A nanobody on the helical face of a plant reductase-like protein

The target is tropinone reductase-like 3 from Mesangiospermae, a large group of flowering plants, and the sequence shown may be one domain of it. The binder is a nanobody, a single antibody domain that reaches its target mainly through three loops, CDR1, CDR2 and CDR3. Nothing here has been measured at the bench: the structures are computed, and each effect is judged from how a structure prediction model scores the interface.

Target sequence: MYQMHNRGRIWLTRPFRKLDVIVSNAAVNPTVATILETKEQTLDKLWDINVKAAILLLQDAAPYLQKGSSVVIISSIAAYRPPASMGMYGVTKTALLGLTKALAAEMAPNTRVNCVAPSFVPTHFAKFITGDANLRREFEAKTLLSRLGTTQDMAAATAYLASDDAAYVTRETLVVAGGMQSRL

Starting nanobody: QVQLVESGGGPVEAGGSLRLSCAASGRTESIKVMAWFRQAPGKEREFLSVLIWALDLPSIADSVKGRFTMSRDPAKITVYLQMNGLKPEDTAVYYCAAITSDNLENPGDPSRYDDWGQGTQVTVSS

The predicted pose of the binder on its target:
């Protein structure tokens, strides 16, 4: 059974309850502005949506997290390589890496906390890229696996981190980018 | 709402080059895509190129591939169309367009674009 939260998504397992939480911020559109010219309203909105909302969601979920639970925070490869003219978006995604580390320490040993950093294009861009053969080829050329990432690629990585197969994994970020350059 | 201003058009001889600019202003934080189109006399608006801003992902239409390239200056929120090897059939009004909504489908369809520049005339003489 799934419980939808207006700032993200919460997944609840029903029988013999073991609550796992997946925090997704993929709904936030990137903004185009240099950091030095970003208006205060835009700074506030990016921070509220990308960072504060994730924290508030986890505060709401924390009382229901039982021993052996797992939290997966969704960031972006932009956390490692902020896009030009979208630096502030990248800063907010970097903040989620820090949040992962801090919460992993705070919630141990009861709850593991990890992050997925995708290059997968959010659904609203995916149709645009797949609708144009030239855009598709250009994007695929940026990956070692020569293909667009899918929602199934992200779901599989998230499921692994949420599962008992990842029982010794906490405070980590898994880049799911088909080999697209992210860490320097 | 985004304001788009094209510049750099004008007369040019066949075989010559021009570089068009399109500067964006206003609510530029909402820009997702920028594109170039052109419209020759008596013809429908033709898609030339598109750039997905978040991904720095450009694409050029097959009809002008090899002669035209699209680029940007992210500090100025400006896109460029470099046009080389110009031919008389390239004579047209060239338009810059932007998508600022979540309606991101079919980059070649002019109806998907929310904001348009006024256009700049390119005239290629023989």
């Amino acid at each position: 059974m799934y419980q939808m939260h207006n700032r993200g998504r919460i997944w609840l397992t029903r029988p013999f309850r073991k609550l796992d939480v997946i925090v997704s911020n993929a709904a936030v559109n990137p903004t185009v502005a240099t950091i030095l010219e970003t208006k205060e309203q835009t700074l506030d909105k990016l921070w509220d949506i990308n960072v504060k909302a994730a924290i508030l969601l986890l505060q709401d979920a924390a009382p229901y997290l039982q021993k052996g639970s797992s939290v997966v925070i969704i960031s972006s490869i932009a956390a490692y390589r902020p896009p030009a003219s979208m630096g502030m978006y990248g800063v907010t995604k970097t903040a989620l890496l820090g949040l992962t580390k801090a919460l992993a320490a705070e919630m141990a040993p009861n709850t593991r906390v990890n992050c997925v950093a995708p290059s997968f294009v959010p659904t609203h861009f995916a149709k645009f890229i797949t609708g144009d053969a030239n855009l598709r080829r250009e994007f695929e050329a940026k990956t070692l696996l020569s293909r667009l990432g899918t929602t199934q690629d992200m779901a599989a990585a998230t499921a692994y981190l949420a599962s008992d197969d990842a029982a010794y994994v906490t405070r980590e970020t898994l880049v799911v980018a088909g080999g697209m350059q992210s860490r320097l | 709402q985004v304001q788009l201003v094209e510049s750099g058009g004008g007369p040019v001889e066949a075989g010559g080059s021009l570089r068009l600019s399109c500067a964006a202003s206003g609510r530029t934080e909402s820009i997702k895509v920028m594109a170039w189109f052109r419209q020759a006399p008596g013809k429908e608006r033709e898609f030339l190129s598109v750039l997905i801003w978040a991904l720095d992902l450009p694409s050029i239409a097959d009809s002008v591939k090899g002669r035209f390239t699209m680029s940007r200056d992210p500090a100025k929120i400006t896109v460029y169309l470099q046009m080389n090897g110009l031919k008389p059939e390239d004579t047209a009004v060239y338009y810059c367009a932007a998508i600022t909504s979540d309606n991101l489908e079919n980059p070649g369809d002019p109806s998907r674009y929310d904001d348009w520049g006024q256009g700049t005339q390119v005239t290629v003489s023989s």

Residues are numbered sequentially along each chain, not by an antibody scheme. In the starting model, the nanobody sits across two target helices, one around F125, F128 and I129 and the other around L135, E138, F139 and K142, and beside the loops at P30 to T34 and P83 to M86. CDR2 supplies the broadest contact: the binder's V50, I52, L55 and L57 cover the nonpolar helix surface, W53 reaches the target's V32 and S85, and S59 hydrogen-bonds to the target's D132. In CDR1, the binder's E29 and I31 lie along the target's T31 and V32, while K32 and V33 meet F125 and F128. In CDR3, I99, L104 and P107 rest on F128, and E105 forms a salt bridge with the target's K127. Framework residues I60, D62 and K65 hydrogen-bond to the target's N134.

The first mutant carries I31L. This CDR1 isoleucine lies against the target's V32. The mutant is far more likely to bind, by the model, and becomes the working design. L31 still lies against V32, and the binder's P107 now also touches the target's G131. One nonpolar side chain has replaced another of the same size, so the contacts don't explain so large a gain.

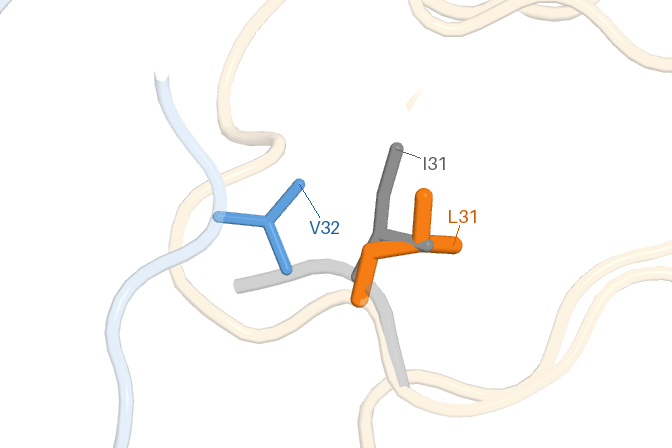
The change I31L beside the target's V32, with the old side chain in gray, the new one in orange and target residues in blue. Only one of the repeated predictions is pictured each time, with dashes for its possible hydrogen bonds; only those that persist from model to model count as bonds in the text.

The next mutant combines L55G, S59G and I99S. In the working design, L55 packs against the target's F139 and I99 against F128, while S59 touches N134 and L135 and hydrogen-bonds to D132 and to the backbone of L135. By the score, this mutant is far inferior, and the working design stands. The model no longer places these residues with confidence, so no new contacts can be read. The loss probably reflects nonpolar and hydrogen-bonding side chains given up together, though their shares can't be separated.

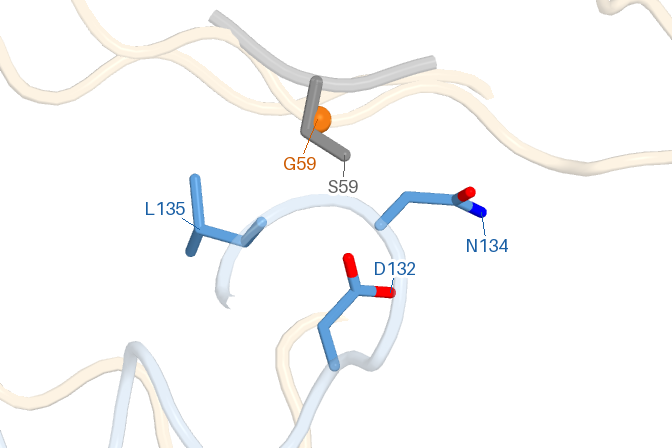
The change S59G, laid onto the earlier design's pose, near the target's D132, N134 and L135.

I52S and L104M come together next. I52 is buried against the target's F125, F128, I129 and L135, and L104 in CDR3 touches H124, F125 and F128. The pair is computed to be strongly unfavorable, so neither change is kept. Again the model gives no trustworthy placement. A small polar serine is likely a poor match for the nonpolar surface that I52 covers, but this mutant can't show how much L104M adds.

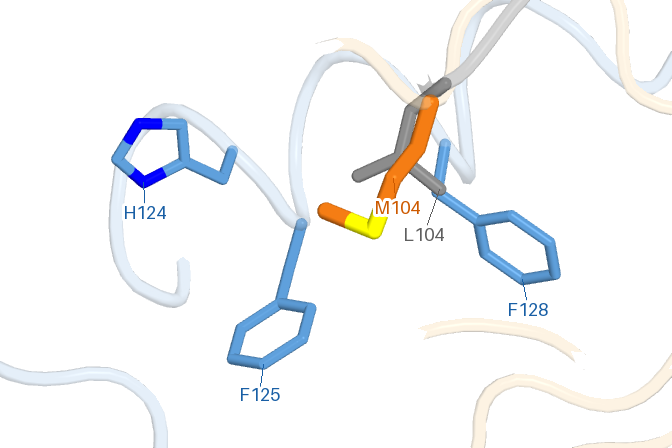
The change L104M near the target's H124, F125 and F128.

Another mutant pairs N103D with E105R, both in CDR3. N103 has no steady contact with the target, whereas E105 holds its salt bridge with the target's K127. Less likely to bind, by the model, the mutant is set aside. R105 makes only a light contact with F128, and P107 loses G131, while L57 gains I129. Arginine and K127 are both positive, so the salt bridge is gone and repulsion may replace it.

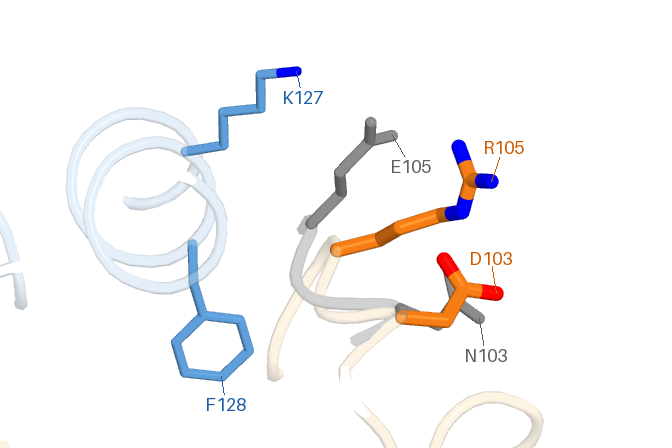
The changes N103D and E105R near the target's K127 and F128.

E105R is then made alone, in the same working design and at the same salt bridge. It too is inferior by the score, and E105 stays. The contacts shift just as they did in the pair, so E105R is enough to produce a loss without N103D. The charge explanation still fits.

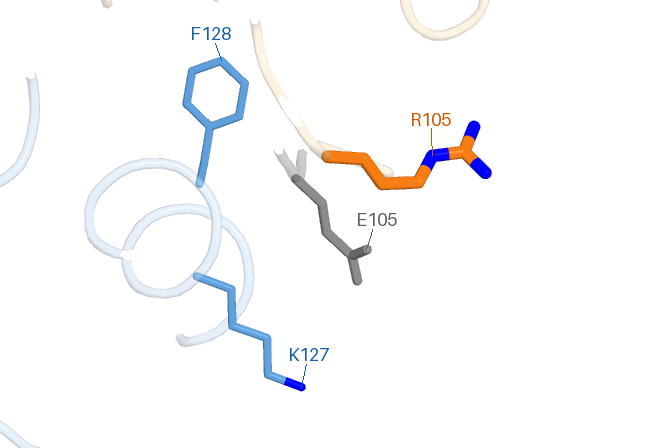
The change E105R on its own, near the target's K127 and F128.

L57S and Y113R follow. L57 is a central CDR2 contact, set among the target's L135, E138, F139 and K142; Y113, late in CDR3, only grazes F128. The mutant is computed to be far less favorable, and the working design is unchanged. Neither new residue is placed with confidence. Serine offers little nonpolar surface to L135 and F139, which may contribute, but Y113R could matter as well.

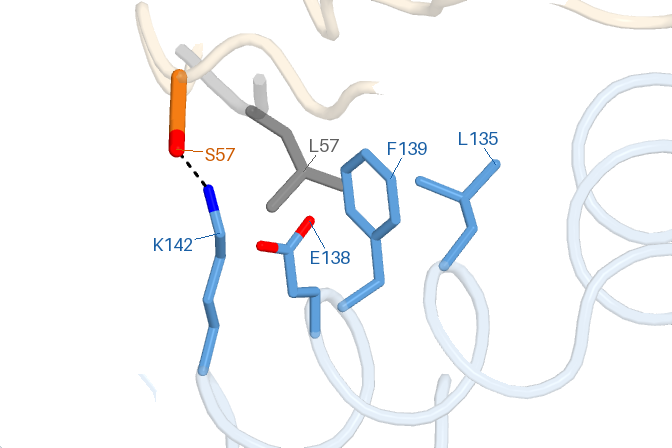
The change L57S near the target's L135, E138, F139 and K142.

Three CDR2 changes are tried at once: I52S, L55T and L57V. The old residues span much of the helix surface, I52 on F125, F128, I129 and L135, L55 on F139, and L57 on L135, E138, F139 and K142. This mutant is also much less likely to bind, by the model, and is dropped. No reliable contacts remain to compare. Two of the changes put a polar side chain where a nonpolar one was, a plausible source of the loss, though none of the three is isolated.

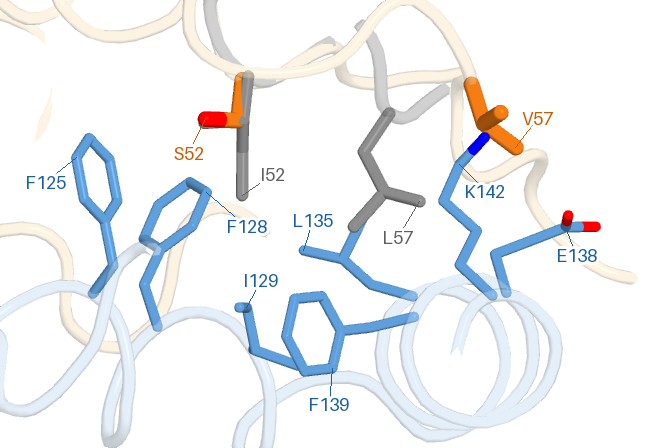
The changes I52S and L57V, laid onto the earlier design's pose, near the target's F125, F128, I129, L135, E138, F139 and K142.

The next mutant has E29F, P58M and R112G. E29 touches the target's T31 and pairs backbone to backbone with V32. P58 makes slight contact with L135 and E138, and R112 has no steady contact. The mutant is superior by the score, and all three changes enter the working design. F29 keeps T31 but not the backbone hydrogen bond, and M58 touches what P58 did. L57 gains I129, while S59 loses its hydrogen bonds to D132 and L135, and E105 loses its packing on K127. On contacts alone this looks like a poor trade, so the gain is unexplained and belongs to the three changes jointly.

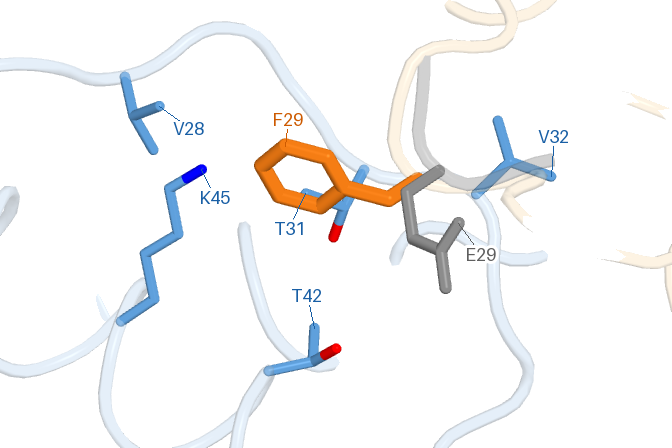
The change E29F near the target's V28, T31, V32, T42 and K45.

K32Y, D56G and S59W are combined next. K32 lies on the target's F125, D56 comes lightly against K142, and S59 now packs on N134 and L135. The mutant is computed to be highly unfavorable, and the working design holds. None of the new residues has a dependable position. Tryptophan is far larger than serine and may not fit at position 59, but the other two changes could share the blame.

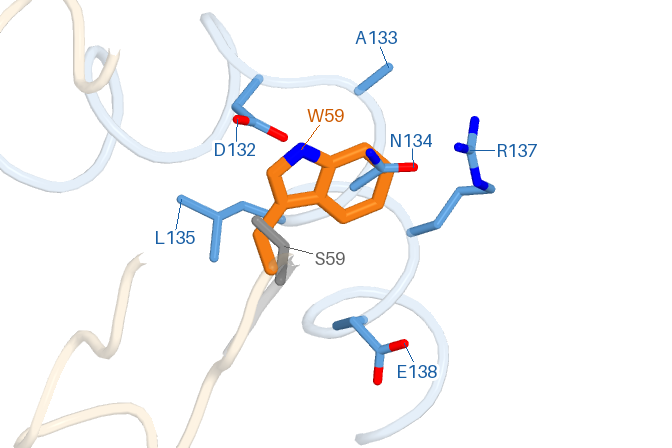
The change S59W, laid onto the earlier design's pose, near the target's D132, A133, N134, L135, R137 and E138.

T28W and I52F bring in two aromatic side chains. T28 hydrogen-bonds to the backbone of the target's V32, and I52 packs on F125, F128 and I129. By the model, the mutant is far less likely to bind, and it isn't adopted. W28 spreads over T31, T42 and K45, and F52 keeps all three of I52's contacts. S30 and S59 gain hydrogen bonds, to the backbone of P30 and to D132, while F29 loses T31 and W53 loses M86. Added bulk may strain the fit, yet the contacts don't account for the size of the drop.

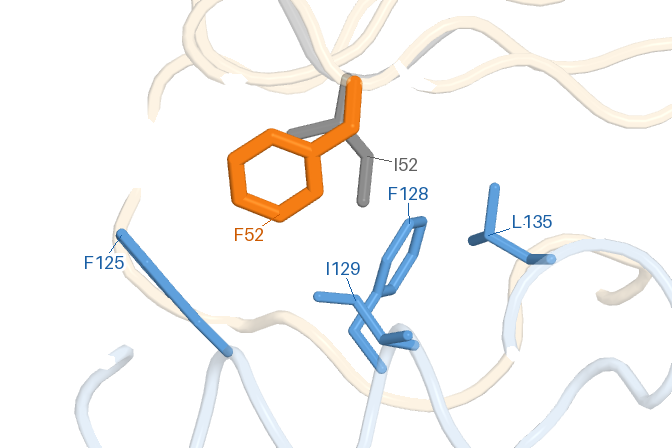
The change I52F near the target's F125, F128, I129 and L135.

E105R returns, now in a different working design, where E105 only brushes the target's K127 and F128. This time the mutant is level with the working design by the score, and the change isn't carried forward. R105 lightly touches F128. With the salt bridge already absent, there was probably little charge attraction left to lose.

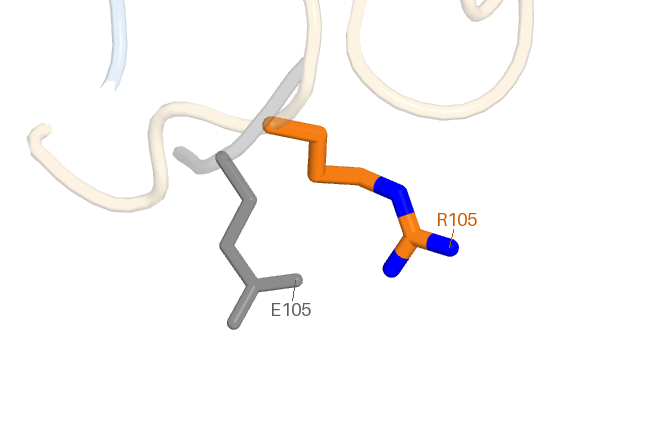
The change E105R in the later working design, where no target residue is close enough to be drawn.

L57V is paired with N106R. L57 touches the target's I129, L135, E138, F139 and K142, and N106 in CDR3 skims F128. The mutant is computed to be about as favorable as its parent, and the working design stays as it was. V57 gives up I129 but keeps the other four contacts, R106 lightly touches F128 and G131, and W53 loses M86. Valine is shorter than leucine but still nonpolar, which may be why the pair is tolerated.

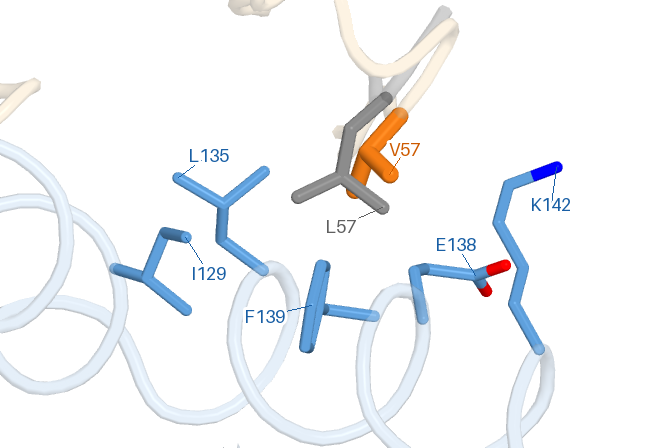
The change L57V near the target's I129, L135, E138, F139 and K142.

N106Y is tested alone, at the same residue that skims F128. Neither better nor worse by the score, it isn't retained. Y106 packs on the target's G131. The larger aromatic ring finds a contact, but apparently not one that improves the predicted interface.

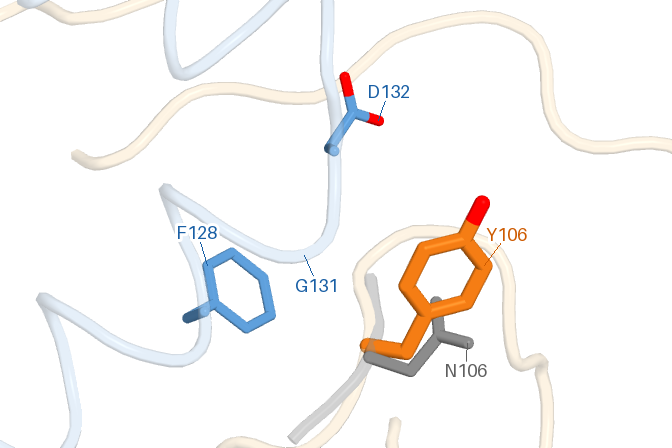
The change N106Y near the target's F128, G131 and D132.

L104P is also a single change. In the current working design, L104 packs on the target's F128. The mutant is as likely to bind as before, by the model, and leucine remains. P104 touches F125 and F128, A54 and L55 both reach F120, and S59 regains its hydrogen bond to D132. Proline is also nonpolar, which may help it stand in for leucine here; the added contacts bring no predicted gain.

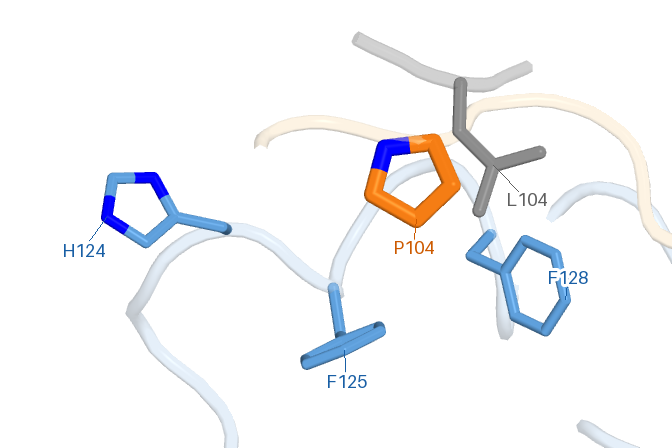
The change L104P near the target's H124, F125 and F128.

F29E and S30D place two acidic residues side by side in CDR1. F29 packs on the target's T31, and S30 has no steady contact. The mutant is superior by the score and becomes the working design. E29 keeps T31 and restores the backbone pairing with V32, while D30 still makes no steady contact. S59 regains its hydrogen bond to D132, and W53 loses M86. The recovered hydrogen bonds may help, but the two changes can't be credited separately.

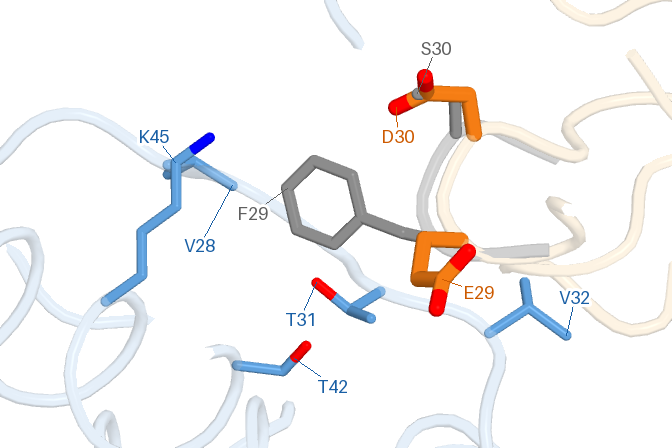
The changes F29E and S30D near the target's V28, T31, V32, T42 and K45.

The last mutant joins V33M, N106G and Y113I. V33 packs on the target's F128, N106 lightly touches F128 and G131, and Y113 grazes F128. The mutant is computed to be far less favorable, so the working design is kept. M33 touches both F125 and F128, G106 keeps only a slight contact with F128, and I113 has none that is steady. Elsewhere, V50 loses L135, S59 loses N134, and D62 loses its hydrogen bond to N134. These losses point to a disturbed fit, but not to which change causes it.

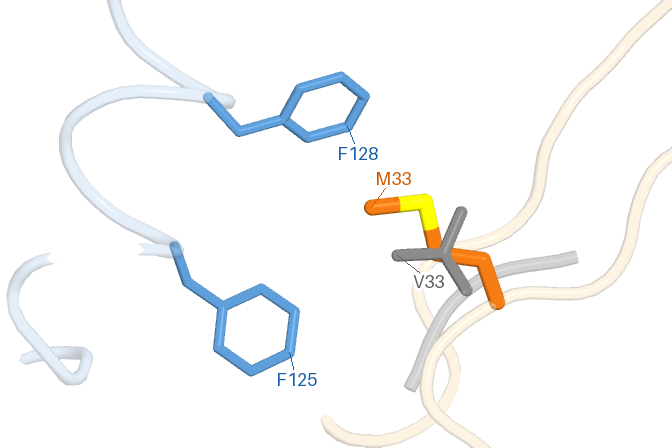
The change V33M near the target's F125 and F128.

The best design overall is therefore the one that gained F29E and S30D. It differs from the start by S30D, I31L, P58M and R112G, with glutamate back at position 29, and it is predicted to be far more likely to bind than the starting nanobody.

Final nanobody: QVQLVESGGGPVEAGGSLRLSCAASGRTEDLKVMAWFRQAPGKEREFLSVLIWALDLMSIADSVKGRFTMSRDPAKITVYLQMNGLKPEDTAVYYCAAITSDNLENPGDPSGYDDWGQGTQVTVSS

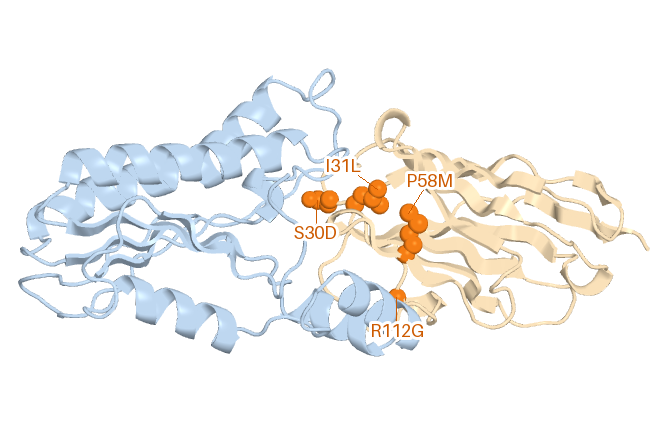
The whole final complex, with the target in pale blue, the binder in pale orange, and the side chains changed from the start (S30D, I31L, P58M and R112G) as orange spheres.

For this target, the predictions favor a nonpolar CDR2 surface over the two helices. Binder position 57 should stay nonpolar: leucine serves well and valine appears tolerable, while serine appeared only in a failed pair. Isoleucine is the safest choice at 52, since serine and phenylalanine both occur only in mutants that fared far worse, always with other changes. Leucine at 55 covers the target's F139; glycine and threonine there also failed only in company. At 59, a small side chain that can hydrogen-bond suits the surroundings of D132 and N134, and both glycine and tryptophan are doubtful.

In CDR1, leucine at 31 against the target's V32 has the clearest support, as a large predicted gain from a single change. Glutamate at 29 with aspartate at 30 is favored as a pair, and threonine at 28 and valine at 33 are best left alone until their replacements are tested singly. In CDR3, position 104 accepts leucine or proline, and 106 tolerates tyrosine. A positive charge at 105 is best avoided when glutamate there pairs with the target's K127, but matters little once that salt bridge is absent. The broader caution is that contacts alone are an incomplete guide: some of the largest predicted effects here come with little visible change at the interface.